# Fitting a minibinder to the MT3179 helix-turn-helix domain

A phenylalanine stands out on the target surface, its ring surrounded by side chains from both ends of an 89-residue helical minibinder. The target is the HxlR-type helix-turn-helix domain of MT3179, an uncharacterized transcriptional regulator from Mycobacterium tuberculosis. All structures and changes in binding described here are computed, not measured.

Target sequence: ESVGRALELVGERWTLLILREAFFGVRRFGQLARNLGIPRPTLSSRLRMLVELGLFDRVPYSSDPERHEYRLTEAGRDLFAAIVVLMQWGDEYLPRPE

Starting binder: GSVYLNVVMRGLKQGKLDVDEARQVHNMVYALADYVEAYVSTKDPEKKRKARRKIREGLRRVRRKFGLEDLMSDEVIEAIIDELIRHGA

Predicted starting complex, target first:
Amino acid sequence: ESVGRALELVGERWTLLILREAFFGVRRFGQLARNLGIPRPTLSSRLRMLVELGLFDRVPYSSDPERHEYRLTEAGRDLFAAIVVLMQWGDEYLPRPE
Amino acid sequence: GSVYLNVVMRGLKQGKLDVDEARQVHNMVYALADYVEAYVSTKDPEKKRKARRKIREGLRRVRRKFGLEDLMSDEVIEAIIDELIRHGA
């Protein structure tokens, strides 16, 4: 079920945080890894899955050497309002552990 | 706490934005990433000022298009610019 797959993605911690960073326009693997503090193998695996699911495109942005960035697709951007509401709801109503 | 995401959330809660409009806001802000890239990739103060000006004008277009003047004061716009640059640095 597409709804079930969406829920699995939203519940996965690194996936949600990757999407949040992308909403700010962050597109480069190194920048994502630094901003999130995510292990690079984990980030690579998550981004590959998100590209396969059609939420990101992996596109070239330079040549010699060829380098790629990860751009949100229309489908990825369509998640914006839902994720914003969920994150801000959590900020308002859920306690923050130390 | 994100200044940008908080503006969108408040716009939704106050009925100033529906879901489709929040998507349009995001599309417009996402397009500004090229100017954020220009800002962070140069050491030239004049080029930095030009890139920042382009980001500001983009955010002002968002404010006008969706009637967000109460939520996006000039001070809030500057804070959003700083936030976008910080994430893109």
């Amino acid at each position: 079920e597409s709804v079930g797959r969406a829920l699995e993605l939203v519940g996965e911690r690194w996936t949600l945080l990757i999407l949040r960073e992308a909403f700010f326009g962050v597109r480069r693997f190194g920048q994502l890894a630094r901003n999130l503090g995510i292990p690079r193998p984990t980030l690579s695996s998550r981004l590959r899955m998100l590209v396969e699911l059609g939420l990101f495109d992996r596109v070239p942005y330079s040549s010699d050497p060829e380098r790629h960035e990860y751009r949100l697709t229309e489908a990825g951007r369509d998640l914006f309002a839902a994720i914003v509401v969920l994150m801000q709801w959590g900020d308002e109503y859920l306690p923050r552990p130390e | 706490g994100s200044v940008y995401l908080n503006v969108v959330m408040r716009g939704l809660k106050q009925g100033k934005l529906d879901v489709d409009e929040a998507r349009q806001v995001h599309n417009m802000v996402y397009a500004l990433a090229d100017y954020v890239e220009a800002y962070v990739s140069t050491k030239d103060p004049e080029k930095k000022r030009k890139a920042r000006r382009k980001i500001r004008e983009g955010l002002r277009r968002v404010r006008r298009k969706f009637g967000l003047e109460d939520l996006m004061s000039d001070e809030v716009i500057e804070a959003i610019i700083d936030e976008l640059i910080r994430h893109g640095a």

That ring is the target's Phe24, and it shares the site with other hydrophobic residues and a border of charged ones. Each variant is built from the incumbent, meaning the best design so far, and compared with it. Mutations always refer to the binder.

## V19N/R23H

If we introduce V19N/R23H, does predicted binding go down?

Result: No, it holds steady. The binder's Arg23 forms a salt bridge with target Asp78. His23 gives that up, but hydrogen-bonds to the backbone of target Arg77 and Asp78 and rests against Phe80 and Ala81, which may compensate. Binder position 19 only grazes target Ala81 with either side chain. The starting design remains the incumbent.

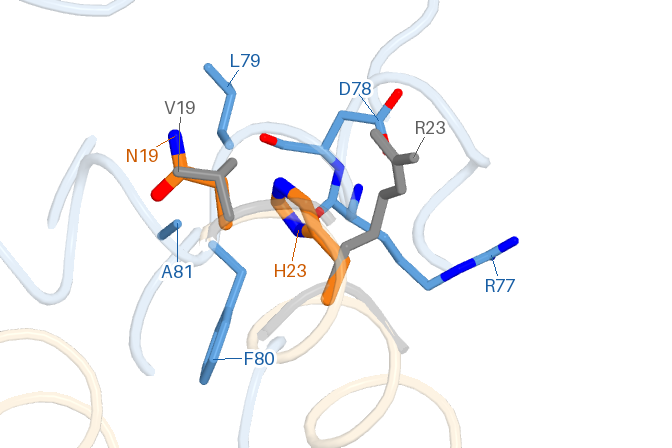
R23H and V19N near target residues Arg77 through Ala81, with old side chains in gray, new ones in orange and target residues in blue. Here and below, any dashes link polar atoms that lie close in one sampled model; the text follows the consensus of the predictions, so the two can differ.

## N27D/Y30Q/D34E

After N27D/Y30Q/D34E, how well is the binder expected to bind?

Result: Probably less well than before. Binder Asp27 turns a hydrogen bond with target Arg77 into a salt bridge. However, Gln30 loses the tyrosine's packing against target Gly25, Leu72 and Arg77, offering only a hydrogen bond to the Gly25 backbone. Binder Glu34 also loses the aspartate's salt bridge to target Arg27. These losses seem to outweigh the gains, and the variant is dropped.

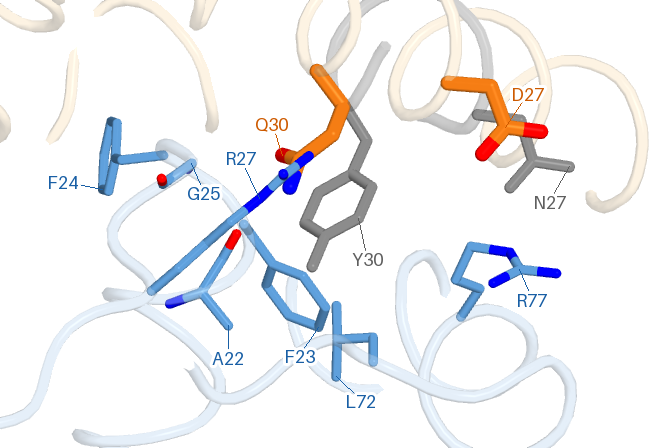
Y30Q and N27D with target residues including Gly25, Arg27, Leu72 and Arg77.

## K13R/H26V/H87Y

Is K13R/H26V/H87Y likely to harm binding?

Result: Yes, it is predicted to be harmful. In the incumbent, Lys13 pairs with target Glu92, His26 lies against target Phe23, Arg77 and Phe80, and His87 touches target Phe24 while hydrogen-bonding to Glu21. The variant cannot be placed reliably on the target, so its contacts cannot tell us which mutation is responsible. None is kept.

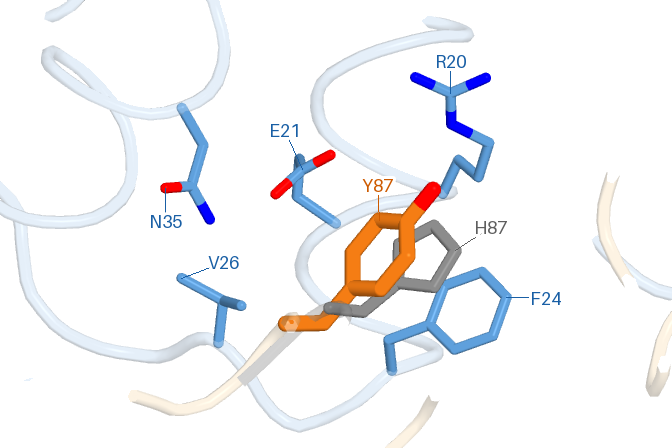
H87Y with target Arg20, Glu21, Phe24, Val26 and Asn35.

## A89T

Does A89T strengthen or weaken the modelled complex?

Result: It does neither. The binder's last residue shifts its backbone hydrogen bond from target Gln31 to target Arg34, apparently an even trade. Ala89 stays.

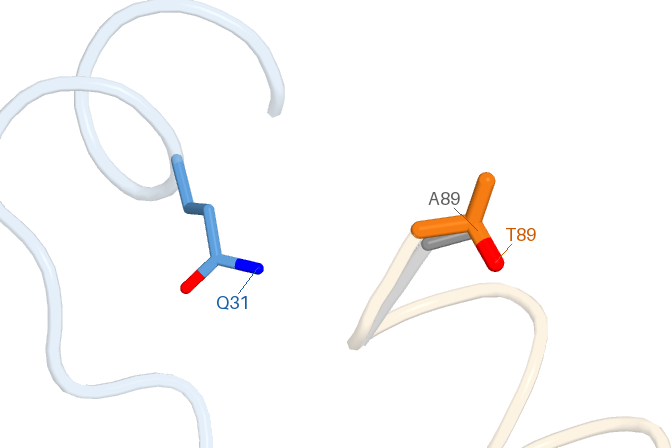
A89T beside target Gln31.

## R23L/G88Y/A89T

If we make R23L/G88Y/A89T, does predicted binding fall?

Result: Yes, it drops. Binder Leu23 cannot form a salt bridge with target Asp78. Binder Tyr88 adds hydrogen bonds to target Arg27 and the Gly25 backbone, but the binder's Ser2 and Leu84 lose contact with target Phe24. Since A89T is neutral alone, suspicion falls on the other two mutations, whose effects cannot be separated. The incumbent stands.

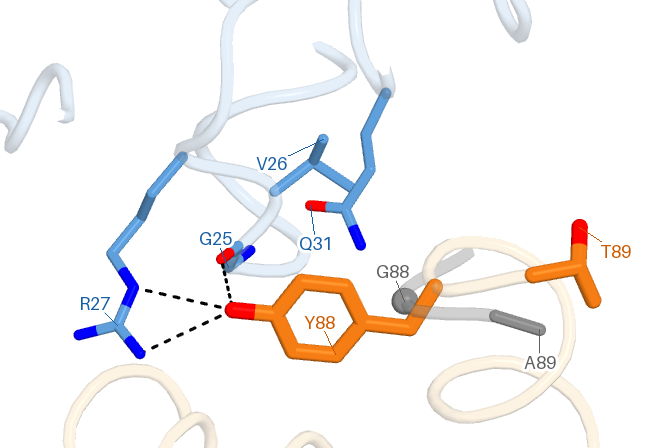
G88Y and A89T with target Gly25, Val26, Arg27 and Gln31.

## M9K/G88N

With M9K/G88N in place, how well does the binder bind?

Result: Better than before, by the prediction. Binder Met9 lies against target Val84 and Gln88. Lys9 packs along target Met87 and Gln88, and its charged tip adds a salt bridge to Asp91. Where binder Gly88 hardly reaches the target, Asn88 hydrogen-bonds to the backbone of target Phe24 and contacts Val26. Either mutation could account for the gain, and both enter the new incumbent.

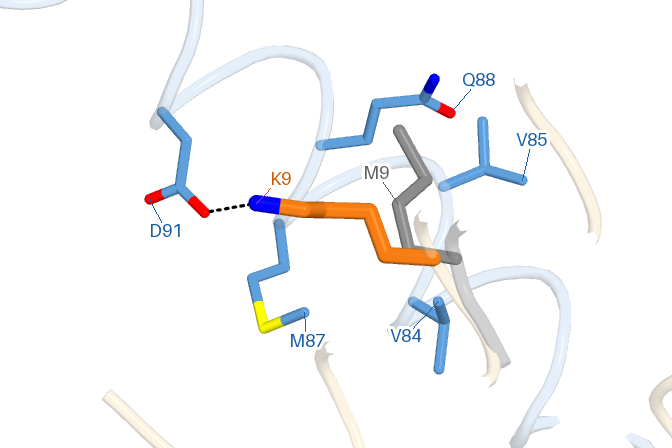
M9K with target Val84, Val85, Met87, Gln88 and Asp91.

## H87V/N88L

Should we expect H87V/N88L to harm binding?

Result: Yes, and the predicted loss is large. Binder Val87 still touches target Phe24 but lacks the histidine's hydrogen bond to Glu21. Binder Leu88 rests on target Gly25 and lacks the asparagine's bond to the Phe24 backbone. Elsewhere, binder Leu84 loses contact with that ring, and binder Arg23 loses its salt bridge. This corner of the target appears to need polar partners as well as packing. Neither mutation is kept.

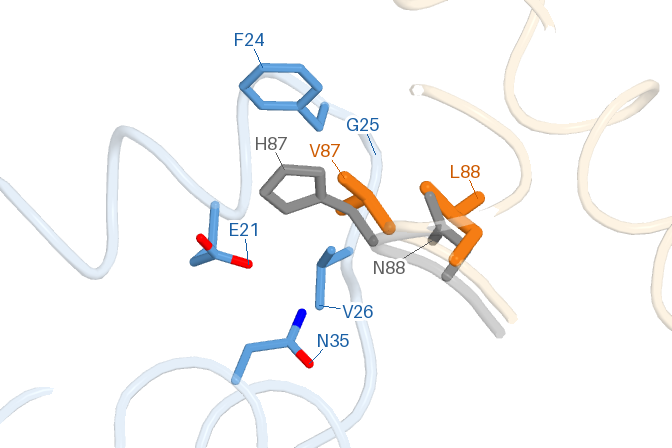
H87V and N88L with target Glu21, Phe24, Gly25, Val26 and Asn35.

## L5I/E37D/S41R

Does L5I/E37D/S41R strengthen or weaken the predicted complex?

Result: It strengthens it, although the contacts do not show why. Binder Ile5 keeps the leucine's contacts with target Phe24 and Met87 but loses those with Arg20 and Phe80. Binder Asp37 preserves the salt bridge to target Arg28. Binder Arg41, replacing a serine with no lasting contact, brings a positive charge near that same arginine, which would ordinarily be unfavorable. All three mutations are carried forward, with no individual credit.

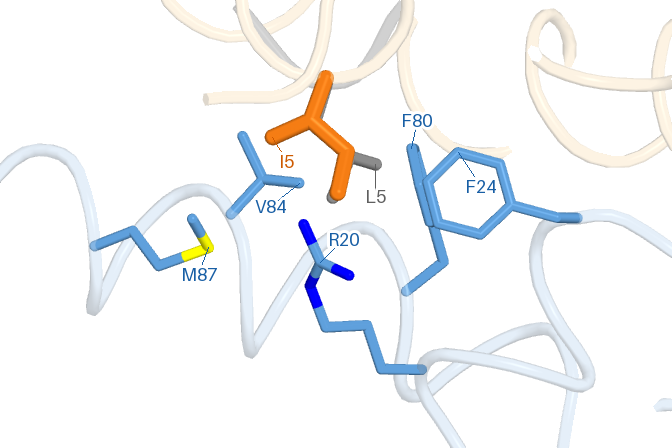
L5I with target Arg20, Phe24, Phe80, Val84 and Met87.

## R10K

If we introduce R10K, does computed binding decline?

Result: No, it stays about level. Neither arginine nor lysine at binder position 10 makes a lasting contact with the target, and the charge is unchanged. The incumbent retains Arg10.

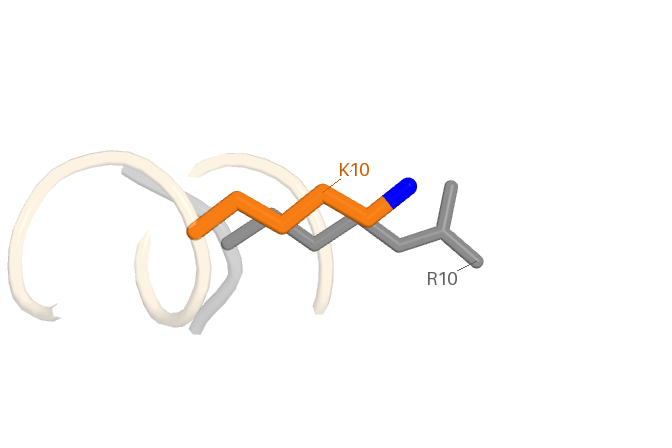
R10K on the binder, with no target residue near enough to be drawn.

## S2Y/R23V/H87F

After S2Y/R23V/H87F, how well is the binder predicted to bind?

Result: Probably less well. Binder Tyr2 keeps the serine's contact with target Phe24 and adds a hydrogen bond to Arg20, but binder Val23 loses the salt bridge to target Asp78. Binder Phe87 lies against target Glu21, Phe24 and Val26, yet its ring cannot replace the histidine's hydrogen bond to Glu21. The lost polar contacts are a plausible cause, though neither is tested alone. The variant is set aside.

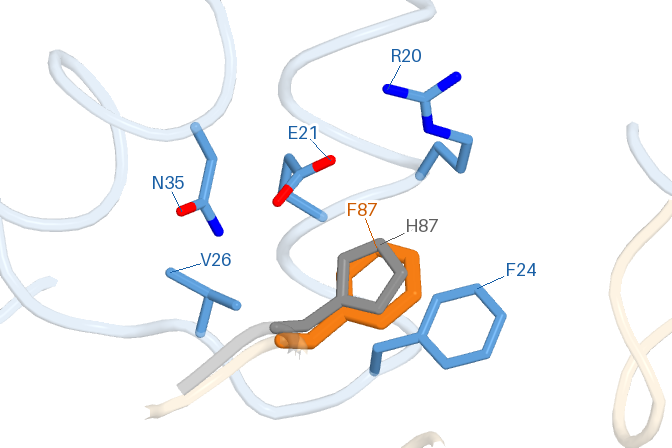
H87F with target Arg20, Glu21, Phe24, Val26 and Asn35.

## Y4W

Is Y4W likely to hurt binding?

Result: Yes, predicted binding is far worse. Binder Tyr4 sits against target Phe24 and Phe80. Trp4 touches both and also reaches target Phe23, so the contacts alone do not explain the drop. Perhaps the larger ring fits awkwardly among these aromatics, since touching more residues need not mean fitting them better. Tyr4 stays.

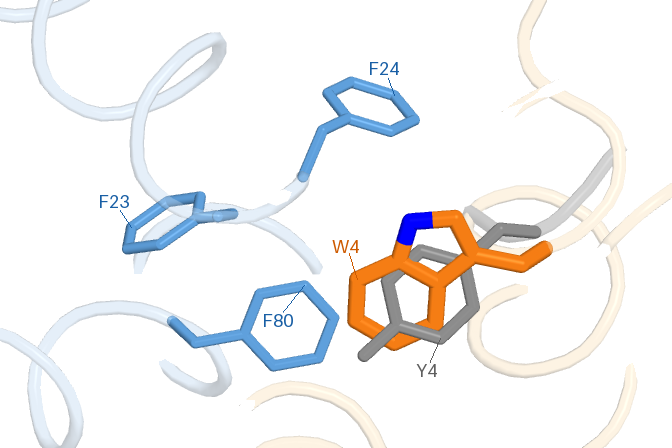
Y4W with target Phe23, Phe24 and Phe80.

## L84F

Does L84F make the modelled complex stronger or weaker?

Result: Slightly stronger. Both leucine and phenylalanine at binder position 84 contact target Phe24, and a second aromatic ring may suit it a little better. The gain comes even though binder Ser2 loses touch with target Phe24, and binder Tyr30 with target Gly25. Phe84 joins the incumbent.

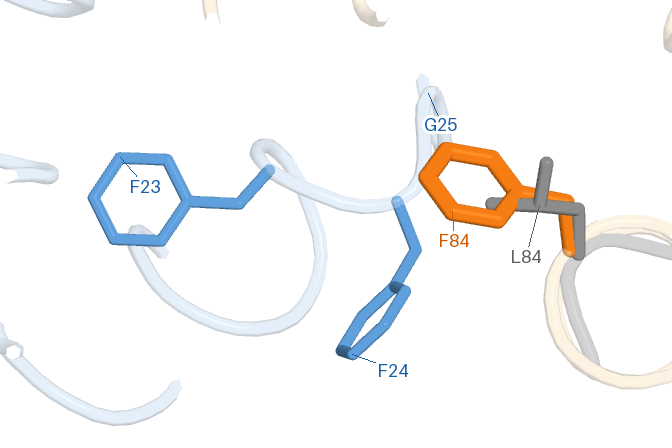
L84F with target Phe23, Phe24 and Gly25.

## E83V

If we make E83V, does predicted binding go down?

Result: Yes, it falls. Binder Glu83 and its valine replacement both contact target Phe24, so a more hydrophobic neighbor does not automatically help. Farther away, binder Val8 loses contact with target Val84, and binder Lys13 loses its salt bridge to target Glu92. Valine is less suited to a helix and may shift how the binder sits. Glu83 is retained.

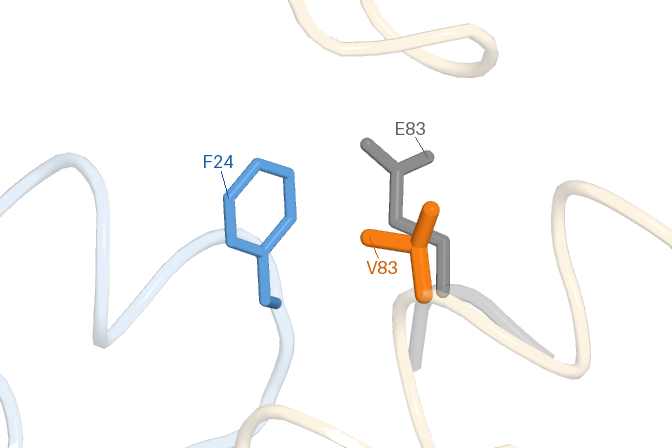
E83V beside target Phe24.

## K13T

After K13T, how well should we expect the binder to bind?

Result: Probably about as well as before. Binder Thr13 exchanges the lysine's salt bridge to target Glu92 for a hydrogen bond to target Gln88, suggesting that this bridge is replaceable. The incumbent keeps Lys13.

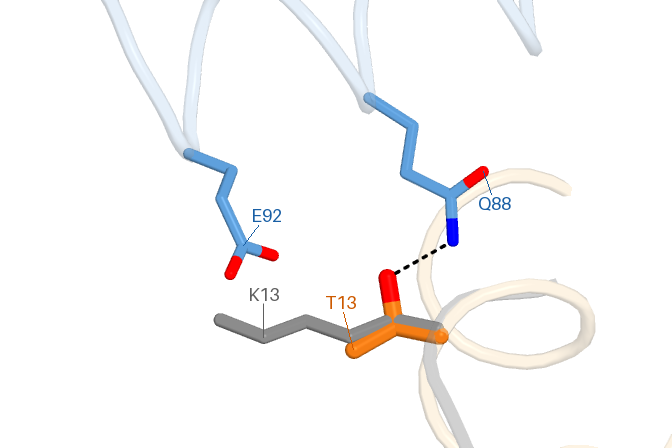
K13T with target Gln88 and Glu92.

## What this target wants from a binder

The best design overall carries L5I/M9K/E37D/S41R/L84F/G88N. It is predicted to bind far better than the start, with a confidently modelled interface.

Final binder: GSVYINVVKRGLKQGKLDVDEARQVHNMVYALADYVDAYVRTKDPEKKRKARRKIREGLRRVRRKFGLEDLMSDEVIEAIIDEFIRHNA

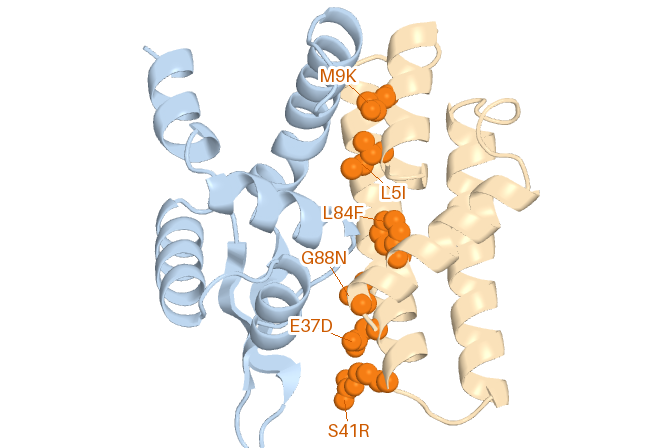
The whole final complex, with the target in pale blue, the binder in pale orange and the side chains that differ from the start as orange spheres.

The predictions favor a close fit around target Phe24, supplied by binder Tyr4, Ile5, Glu83, Phe84 and His87. Binder Val8 and His26 extend the packing over target Phe80. Single mutations support tyrosine over tryptophan at binder position 4, glutamate over valine at 83 and, slightly, phenylalanine over leucine at 84.

Beside that ring, the predictions favor hydrogen-bonding side chains: binder His87 for target Glu21, and binder Asn88 for the target's Phe24 backbone. Every variant replacing His87 fares worse, though each carries other mutations too. Farther out, the favored design matches charges, with binder Lys9 meeting target Asp91, binder Asp34 meeting target Arg27 and Arg71, and binder Asp37 meeting target Arg28. Binder Asn27 and Tyr30 give target Arg77 a hydrogen bond and a ring to rest against. Support for these positions comes from combined mutations, while binder positions 10 and 13 each tolerate the single mutation tried.

The predictions argue against enlarging the binder's Tyr4 to tryptophan, and against trading the polar side chains around target Phe24 for purely hydrophobic ones.